# A helical minibinder against a Trueperella pyogenes regulator

A lone tyrosine sits in the middle of the binding site on this metal-sensitive transcriptional regulator from Trueperella pyogenes. To one side lies a mostly hydrophobic patch, and to the other a more polar helical surface with lysines, arginines and a histidine. The binder is a 65-residue minibinder built from two helices.

Target sequence: MTTARNYLQPPRTMDLATKLATRVESKPMTNEELRAEQRKALNRLKRARGQLNAVIDNFENGGQCVDVIHQLAAVTSALNKAGYTIVAAAMKNCVLSENPTTSPEELEKAFSSLA

Starting design: MTEKEREKIRKKHAILKKAEAEARKAFSELFSQPRTAESEKRFLKRFDKIEEKYDKMLDEVEAEQ

Predicted structure:
Amino acid sequence: MTTARNYLQPPRTMDLATKLATRVESKPMTNEELRAEQRKALNRLKRARGQLNAVIDNFENGGQCVDVIHQLAAVTSALNKAGYTIVAAAMKNCVLSENPTTSPEELEKAFSSLA
Amino acid sequence: MTEKEREKIRKKHAILKKAEAEARKAFSELFSQPRTAESEKRFLKRFDKIEEKYDKMLDEVEAEQ
């Protein structure tokens, strides 16, 4: 858990990845696997953010409409991948946790709401 | 953007949809029966295989020039 990466205030005590890892109290090896999945999801969101920034820059600089739209499609694809990773990690957490706070039905609905 | 790049985007989207369907099916099947340590272990192995398979397919599509 050591090095804090925080998104909100208070920054370094409770972020999303930490909350998910804390909720999954299982064997130490399993916690490491879950944290790796949370990190993968975060990295995919960061990648999508970078792609979106490029789209915004192209749009602001008068890029051709078709090119901007195709770039946006790439962002949508990246976000779908990030969403899949987040829900997949939550499903594994649901199975591993002794007292999950999210029902299997809620998680299945989250999967079906992903485009 | 080239037609090749657009085709990559379409391929990745289709791969993700298949991954979603397989993961949902595995999850639904686990909860359609009494949970045991054995059924949970099988689910986790199946889920890991699904993720590994589709992550590899996505990486291969991305790596193509």

Every structure here is modelled, and whether a swap helps, harms or preserves binding is decided by computation, without measurement.

At the start, the binder's first helix runs from target His70, past the central Tyr84, to Phe111 and Pro104. Its second helix covers target Ala88, Met91 and Val95 and forms salt bridges with Lys40 and Lys92. Each variant is made from the best design so far, called the working design, and compared with it.

## E20R

E20R leaves the prediction about level, and the working design keeps Glu20. In the first helix, this glutamate packs on target Tyr84 and Phe111, while arginine holds only Tyr84. Binder Arg35 also picks up a hydrogen bond to the backbone of target Val95. Reversing the charge makes little difference, which suggests that neither charge is especially useful beside these rings.

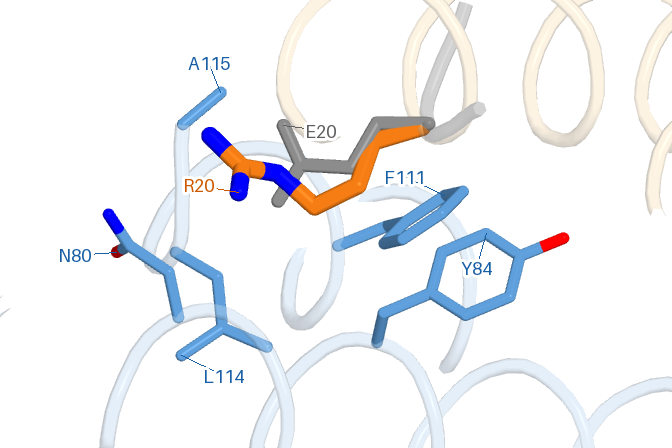
E20R near target Tyr84 and Phe111, with the old side chain gray, the new one orange and target residues blue. Dashes in these pictures mark polar contacts in a single prediction; some don't hold up in repeat predictions, and the text doesn't count them.

## F31H

By the score, F31H is on a par with the working design, so Phe31 stays. Late in the binder's first helix, either ring packs on target Pro104. The smaller, more polar histidine appears to cover the proline adequately.

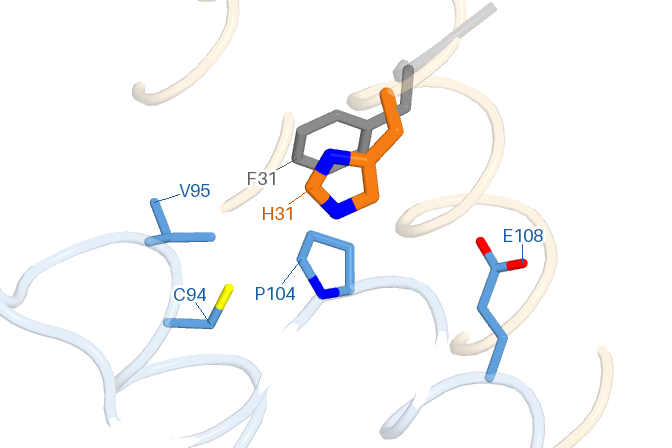
F31H beside target Val95 and Pro104.

## L58F

L58F comes out ahead in the prediction and becomes the working design. Leucine, in the binder's second helix, only grazes target Lys81, whereas phenylalanine packs against it. A lysine's hydrocarbon stem can lie along an aromatic face, which may explain the gain. Binder Glu51 also gains a salt bridge to target Lys40, and binder Phe27 reaches target Val95, although binder Asp48 now sits near the like-charged target Glu37.

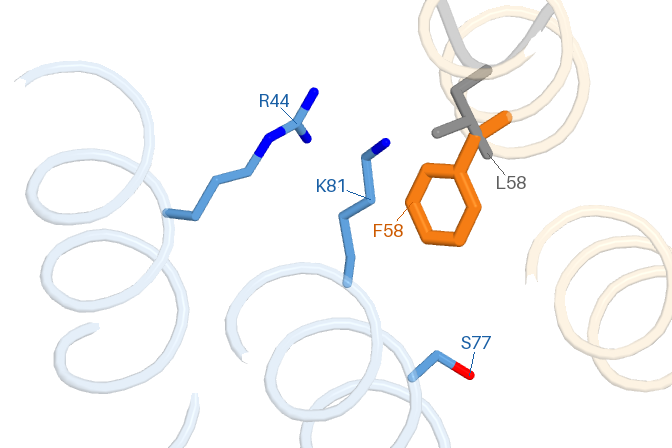
L58F with target Arg44, Ser77 and Lys81.

## R35S

R35S is inferior by the score and is dropped. From the loop between the binder's helices, Arg35 hydrogen-bonds to the backbone of target Val95. Serine makes no lasting contact, probably because it is too short to span the gap.

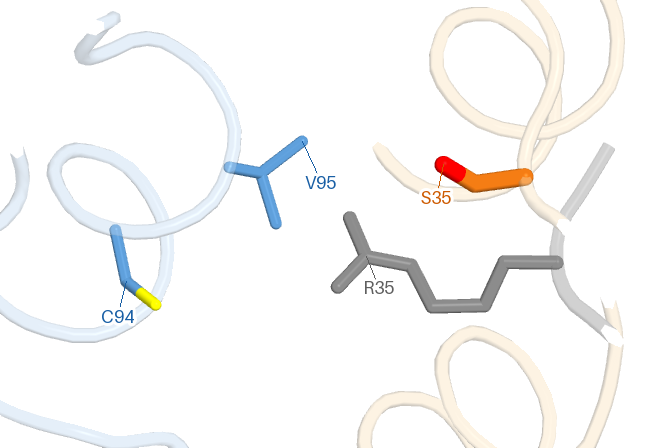
R35S near target Cys94 and Val95.

## R35Q and D48L

Together, R35Q and D48L come out behind in the prediction, and neither is kept. Binder residue 35 trades its bond to target Val95 for a backbone-to-backbone bond with target Arg5. In the second helix, Leu48 escapes the target's acidic Glu33 and Glu37 but gives up the salt bridge to Lys92, which it merely brushes.

The pose shifts too. The binder's N-terminal end gains contacts with target Asp67 and Gln71, while its Leu16, Glu20 and Phe27 lose packing on target Lys81, Phe111 and Met91, respectively. The cost cannot be assigned to either swap alone.

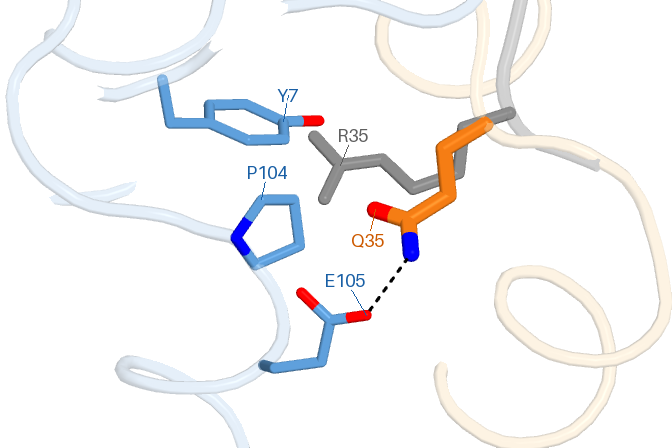
R35Q near target Tyr7, Pro104 and Glu105, with the old binder laid onto the new pose.

## R24Q

The prediction is essentially unchanged by R24Q, and Arg24 remains. This first-helix arginine packs on target Phe111, while glutamine only skims Phe111 and Glu108. Binder Lys17 gains packing on target Ala115, which may offset a small loss.

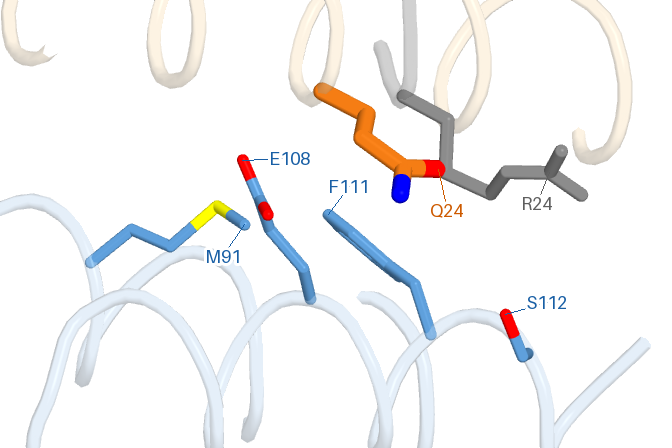
R24Q among target Glu108, Phe111 and Ser112.

## H13R

H13R ties with the working design by the score and is not adopted. Binder His13, in the first helix, has only a glancing contact with target Ala115, and arginine finds no steady partner. The position seems to contribute little with either residue.

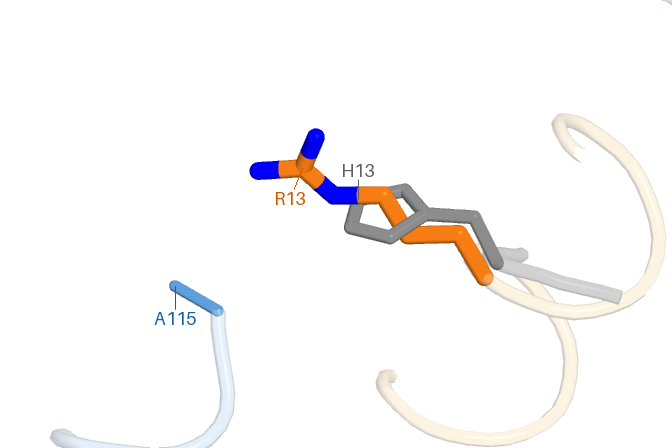
H13R next to target Ala115.

## S28N and F31W

The pairing of S28N and F31W is inferior by the score and is set aside. In the first helix, Asn28 hydrogen-bonds to target Glu108, which serine scarcely reaches. Trp31 keeps target Pro104 and exchanges Val95 for Cys94. Nearby, however, binder Phe27 loses its packing on target Val95 and Glu108. The larger side chains may disturb their neighbor, but the effects of the swaps cannot be separated.

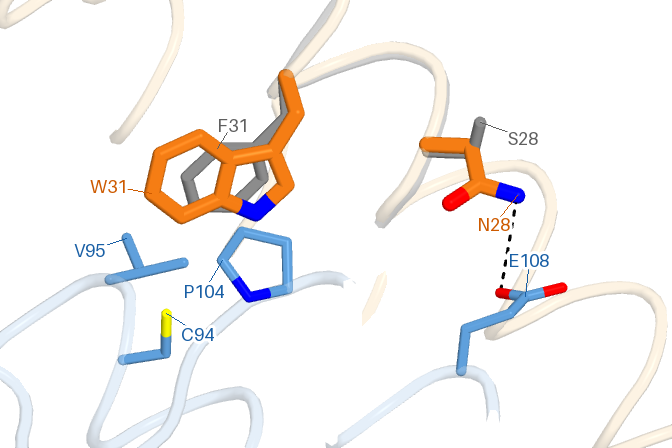
F31W and S28N with target Cys94, Val95, Pro104 and Glu108.

## E5Y and A19Q

With E5Y and A19Q, the variant is superior by the score, and both first-helix swaps are carried forward. Tyr5 packs on target His70 as glutamate did, though without the hydrogen bond. Gln19 retains alanine's packing on target Tyr84 and adds a hydrogen bond to Lys81.

Binder Thr2 replaces Met1 against target His70. Binder Ser28 and Asp55 gain polar links to target Glu108 and Arg44, while binder Phe27 slips off target Val95. Ring-on-ring packing and the new bond to the lysine are both plausible benefits, and this variant does not distinguish between them.

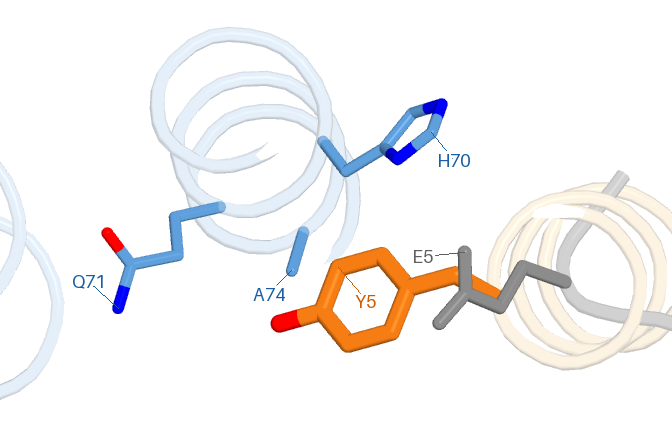
E5Y beside target His70, Gln71 and Ala74.

## E20I

E20I puts the variant ahead in the prediction, and Ile20 joins the working design. Binder Glu20 at this stage packs only on target Phe111, whereas isoleucine touches Tyr84, Phe111 and Leu114. A branched hydrocarbon probably suits this nonpolar cluster better than either glutamate or arginine. The gain comes despite the loss of the Ser28 and Asp55 links just described, and of binder Lys12's packing on target Ser77.

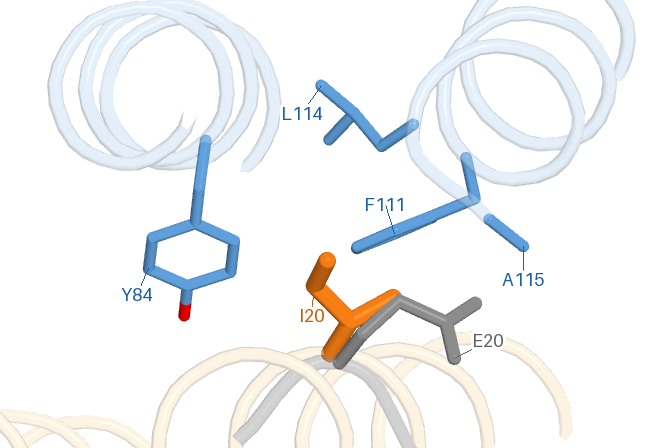
E20I among target Tyr84, Phe111 and Leu114.

## F47W

F47W falls behind in the prediction, so Phe47 is retained. From the binder's second helix, phenylalanine packs on target Ala88, Met91 and Lys92. Tryptophan keeps these and adds Phe111. Binder Asp55 regains its bridge to target Arg44, while binder Phe31 loses target Cys94. The contacts do not clearly explain the drop, though the larger ring may crowd an already filled space.

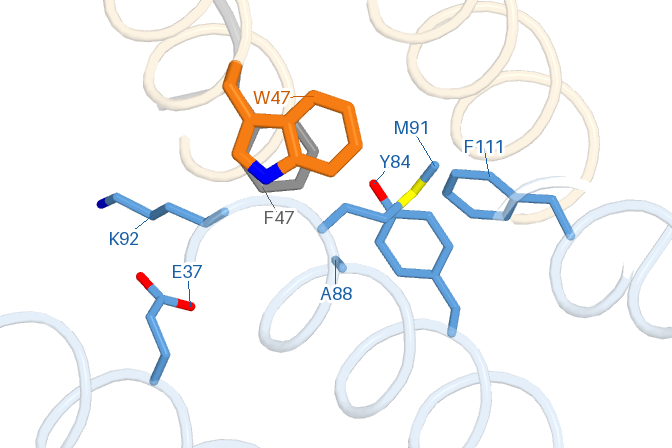
F47W with target Ala88, Met91, Lys92 and Phe111.

## F43V

F43V is far inferior by the score and is discarded. Binder Phe43, in the second helix, rests on target Val95, and valine has no steady contact. The losses extend to the first helix, where Ile9 leaves target Ala74, Leu16 leaves target Tyr84, and Arg24 loses a hydrogen bond to target Ser112. The large ring may therefore help seat the whole binder.

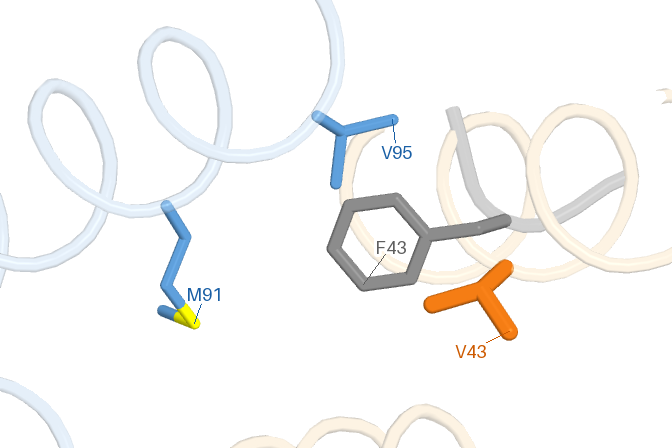
F43V facing target Met91 and Val95.

## I20M

The prediction places I20M well behind, and Ile20 stays. Methionine keeps target Phe111 but loses Tyr84 and Leu114. Binder Phe31 also leaves target Cys94, and renewed contacts from binder Lys12 and Asp55 do not compensate. Hydrophobicity alone seems insufficient here: the compact, branched isoleucine probably fills the cluster in a way that a flexible chain does not.

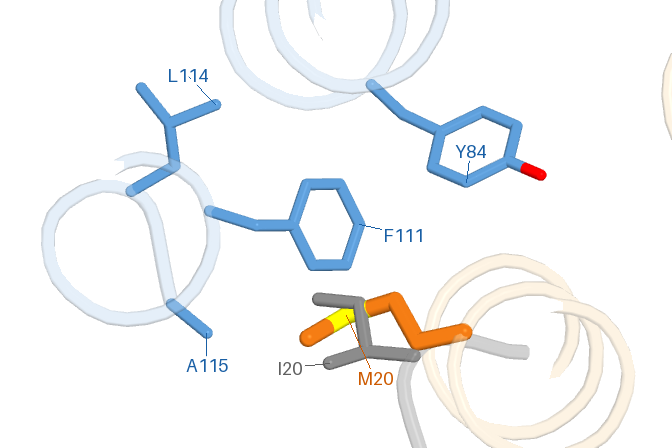
I20M among target Tyr84, Phe111 and Leu114.

## L16R

L16R proves inferior by the score and is not kept. Midway along the binder's first helix, leucine packs on target Asn80, Lys81 and Tyr84. Arginine retains only Lys81, bringing positive charge next to positive charge. Binder Gln19 loses its hydrogen bond to that lysine, and binder Asp55 its bridge to target Lys40. Poorer packing and repulsion probably both contribute.

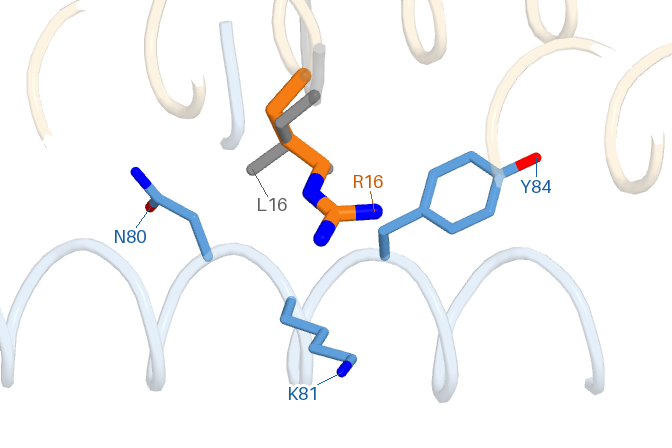
L16R against target Asn80, Lys81 and Tyr84.

## A26L and F27W

The variant carrying A26L and F27W comes out ahead in the prediction and takes over as the working design. In the first helix, Trp27 keeps phenylalanine's contacts with target Met91, Cys94, Pro104 and Leu107 and extends to Val95 and Phe111. Binder Leu30 and Phe31 give up target Val95 and Cys94, respectively. Residue 26 has no steady target contact as alanine or leucine. The broad ring suits this hydrophobic patch, but the pair's result does not show which swap matters.

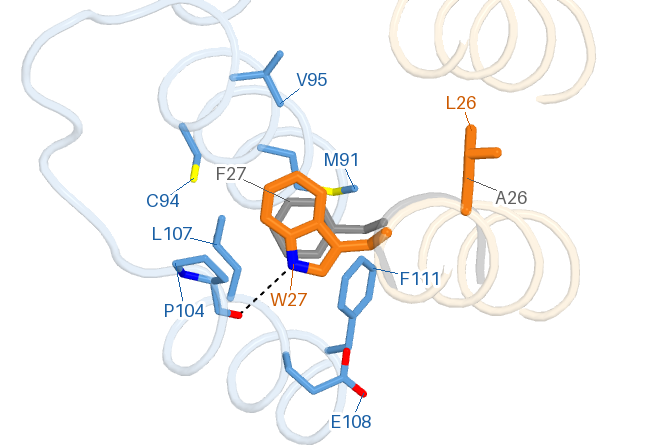
F27W and A26L with target Met91, Val95, Pro104, Leu107 and Phe111.

## F31R

F31R scores about even with the working design, which keeps Phe31. Arginine still packs on target Pro104, though binder Arg24 loses packing on target Glu108 and binder Trp27 on target Val95. As with histidine, a polar residue is tolerated, probably because this position lies at the rim of the interface.

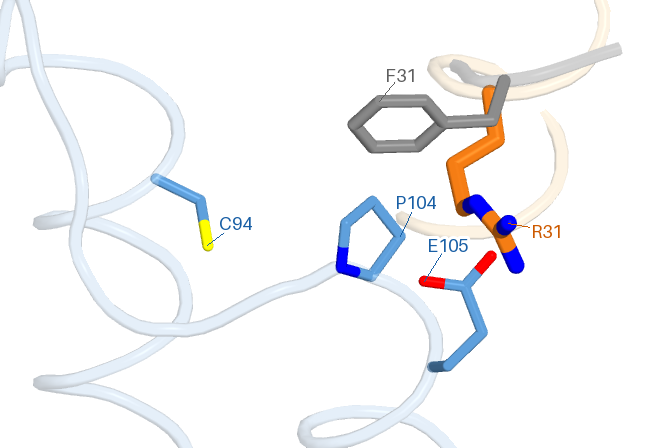
F31R near target Cys94, Pro104 and Glu105.

## Y5E

Reverting with Y5E leaves the variant far behind in the prediction, so Tyr5 is retained. Tyrosine packs on target His70, but the restored glutamate has no steady contact, unlike in the earlier model. Binder Met1 takes over from Thr2 at the histidine and makes a backbone hydrogen bond to target Asp67. This isolates Tyr5 as important in the working design, probably as an aromatic anchor, while Gln19's own contribution stays unknown.

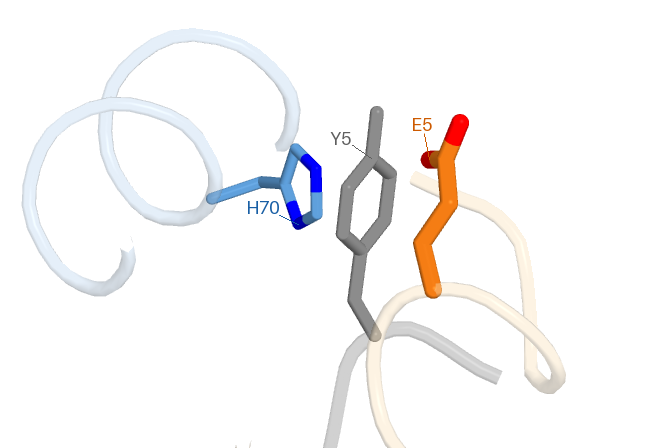
Y5E beside target His70.

## W27F

Undoing the tryptophan with W27F makes little difference to the score, and Trp27 stays. Phenylalanine gives up target Val95 and Phe111 but holds Met91, Cys94, Pro104 and Leu107. Binder Leu30 returns to target Val95, and binder Asp59 gains a salt bridge to target Arg47. The earlier gain thus cannot be credited to tryptophan alone. Leu26 may contribute by supporting the binder's fold, though the contacts do not show this.

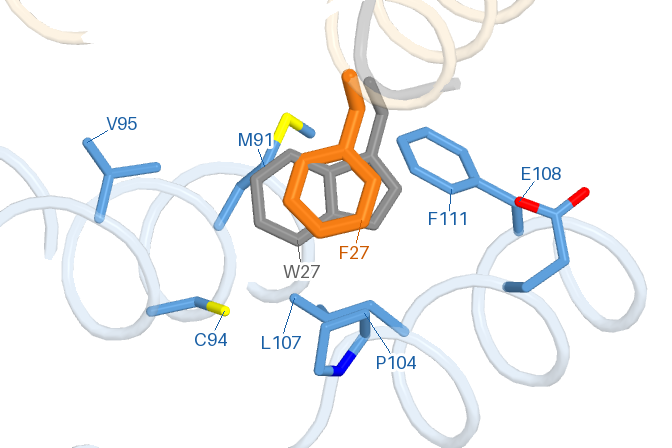
W27F with target Met91, Val95, Pro104, Leu107 and Phe111.

## A23Y and D55Y

A23Y with D55Y is far inferior by the score, and both are dropped. Binder Ala23, in the first helix, fits against target Tyr84 and Phe111, while binder Asp55, in the second, bridges target Lys40 and Lys81. The variant cannot be placed on the target with confidence, so its contacts are unknown. Crowding at position 23, loss of charge at position 55, or both could be responsible.

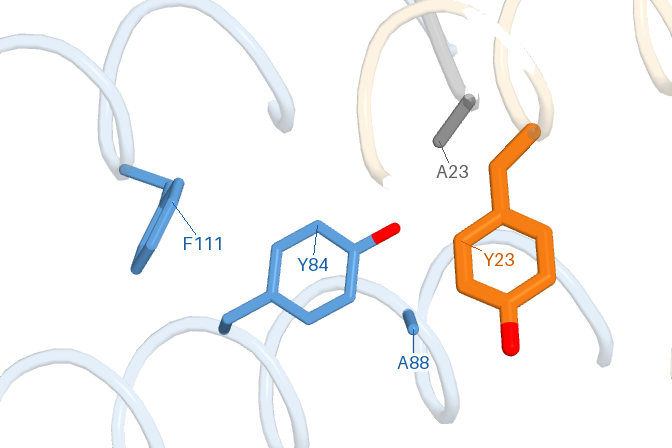
A23Y near target Tyr84, Ala88 and Phe111.

## The final design

The best design overall carries E5Y, A19Q, E20I, A26L, F27W and L58F. It comes out far ahead of the start in the prediction, with a confidently modelled interface.

Final design: MTEKYREKIRKKHAILKKQIAEARKLWSELFSQPRTAESEKRFLKRFDKIEEKYDKMFDEVEAEQ

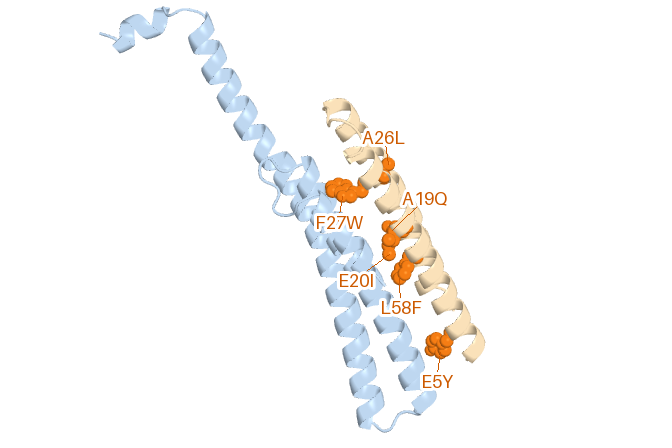
The final complex, with the target pale blue, the binder pale orange and side chains that differ from the start as orange spheres.

## What this target wants from a binder

The predictions favor closely fitted nonpolar side chains around target Tyr84 and Phe111: leucine at binder position 16 and isoleucine at 20, with a small alanine retained at 23. The patch around target Met91 and Val95 is best served by phenylalanine at binder positions 43 and 47 and either phenylalanine or tryptophan at 27, with leucine alongside at 26. Aromatic rings are also favored at binder position 5, against target His70, and 58, against target Lys81.

Polar contacts surround this core. The predictions prefer arginine to serine at binder position 35. The final model also pairs binder Asp48, Asp55 and Asp59 with the target's basic residues and binder Gln19 with target Lys81, although none of these was tested alone. Binder positions 13, 24 and 31 tolerate the single swaps tried.

The changes to avoid, by the predictions, are shrinking binder residue 43, enlarging 47, and placing arginine at 16, methionine at 20 or glutamate at 5. Tyrosines at both 23 and 55 are strongly disfavored, and the pairs R35Q with D48L and S28N with F31W also fare worse.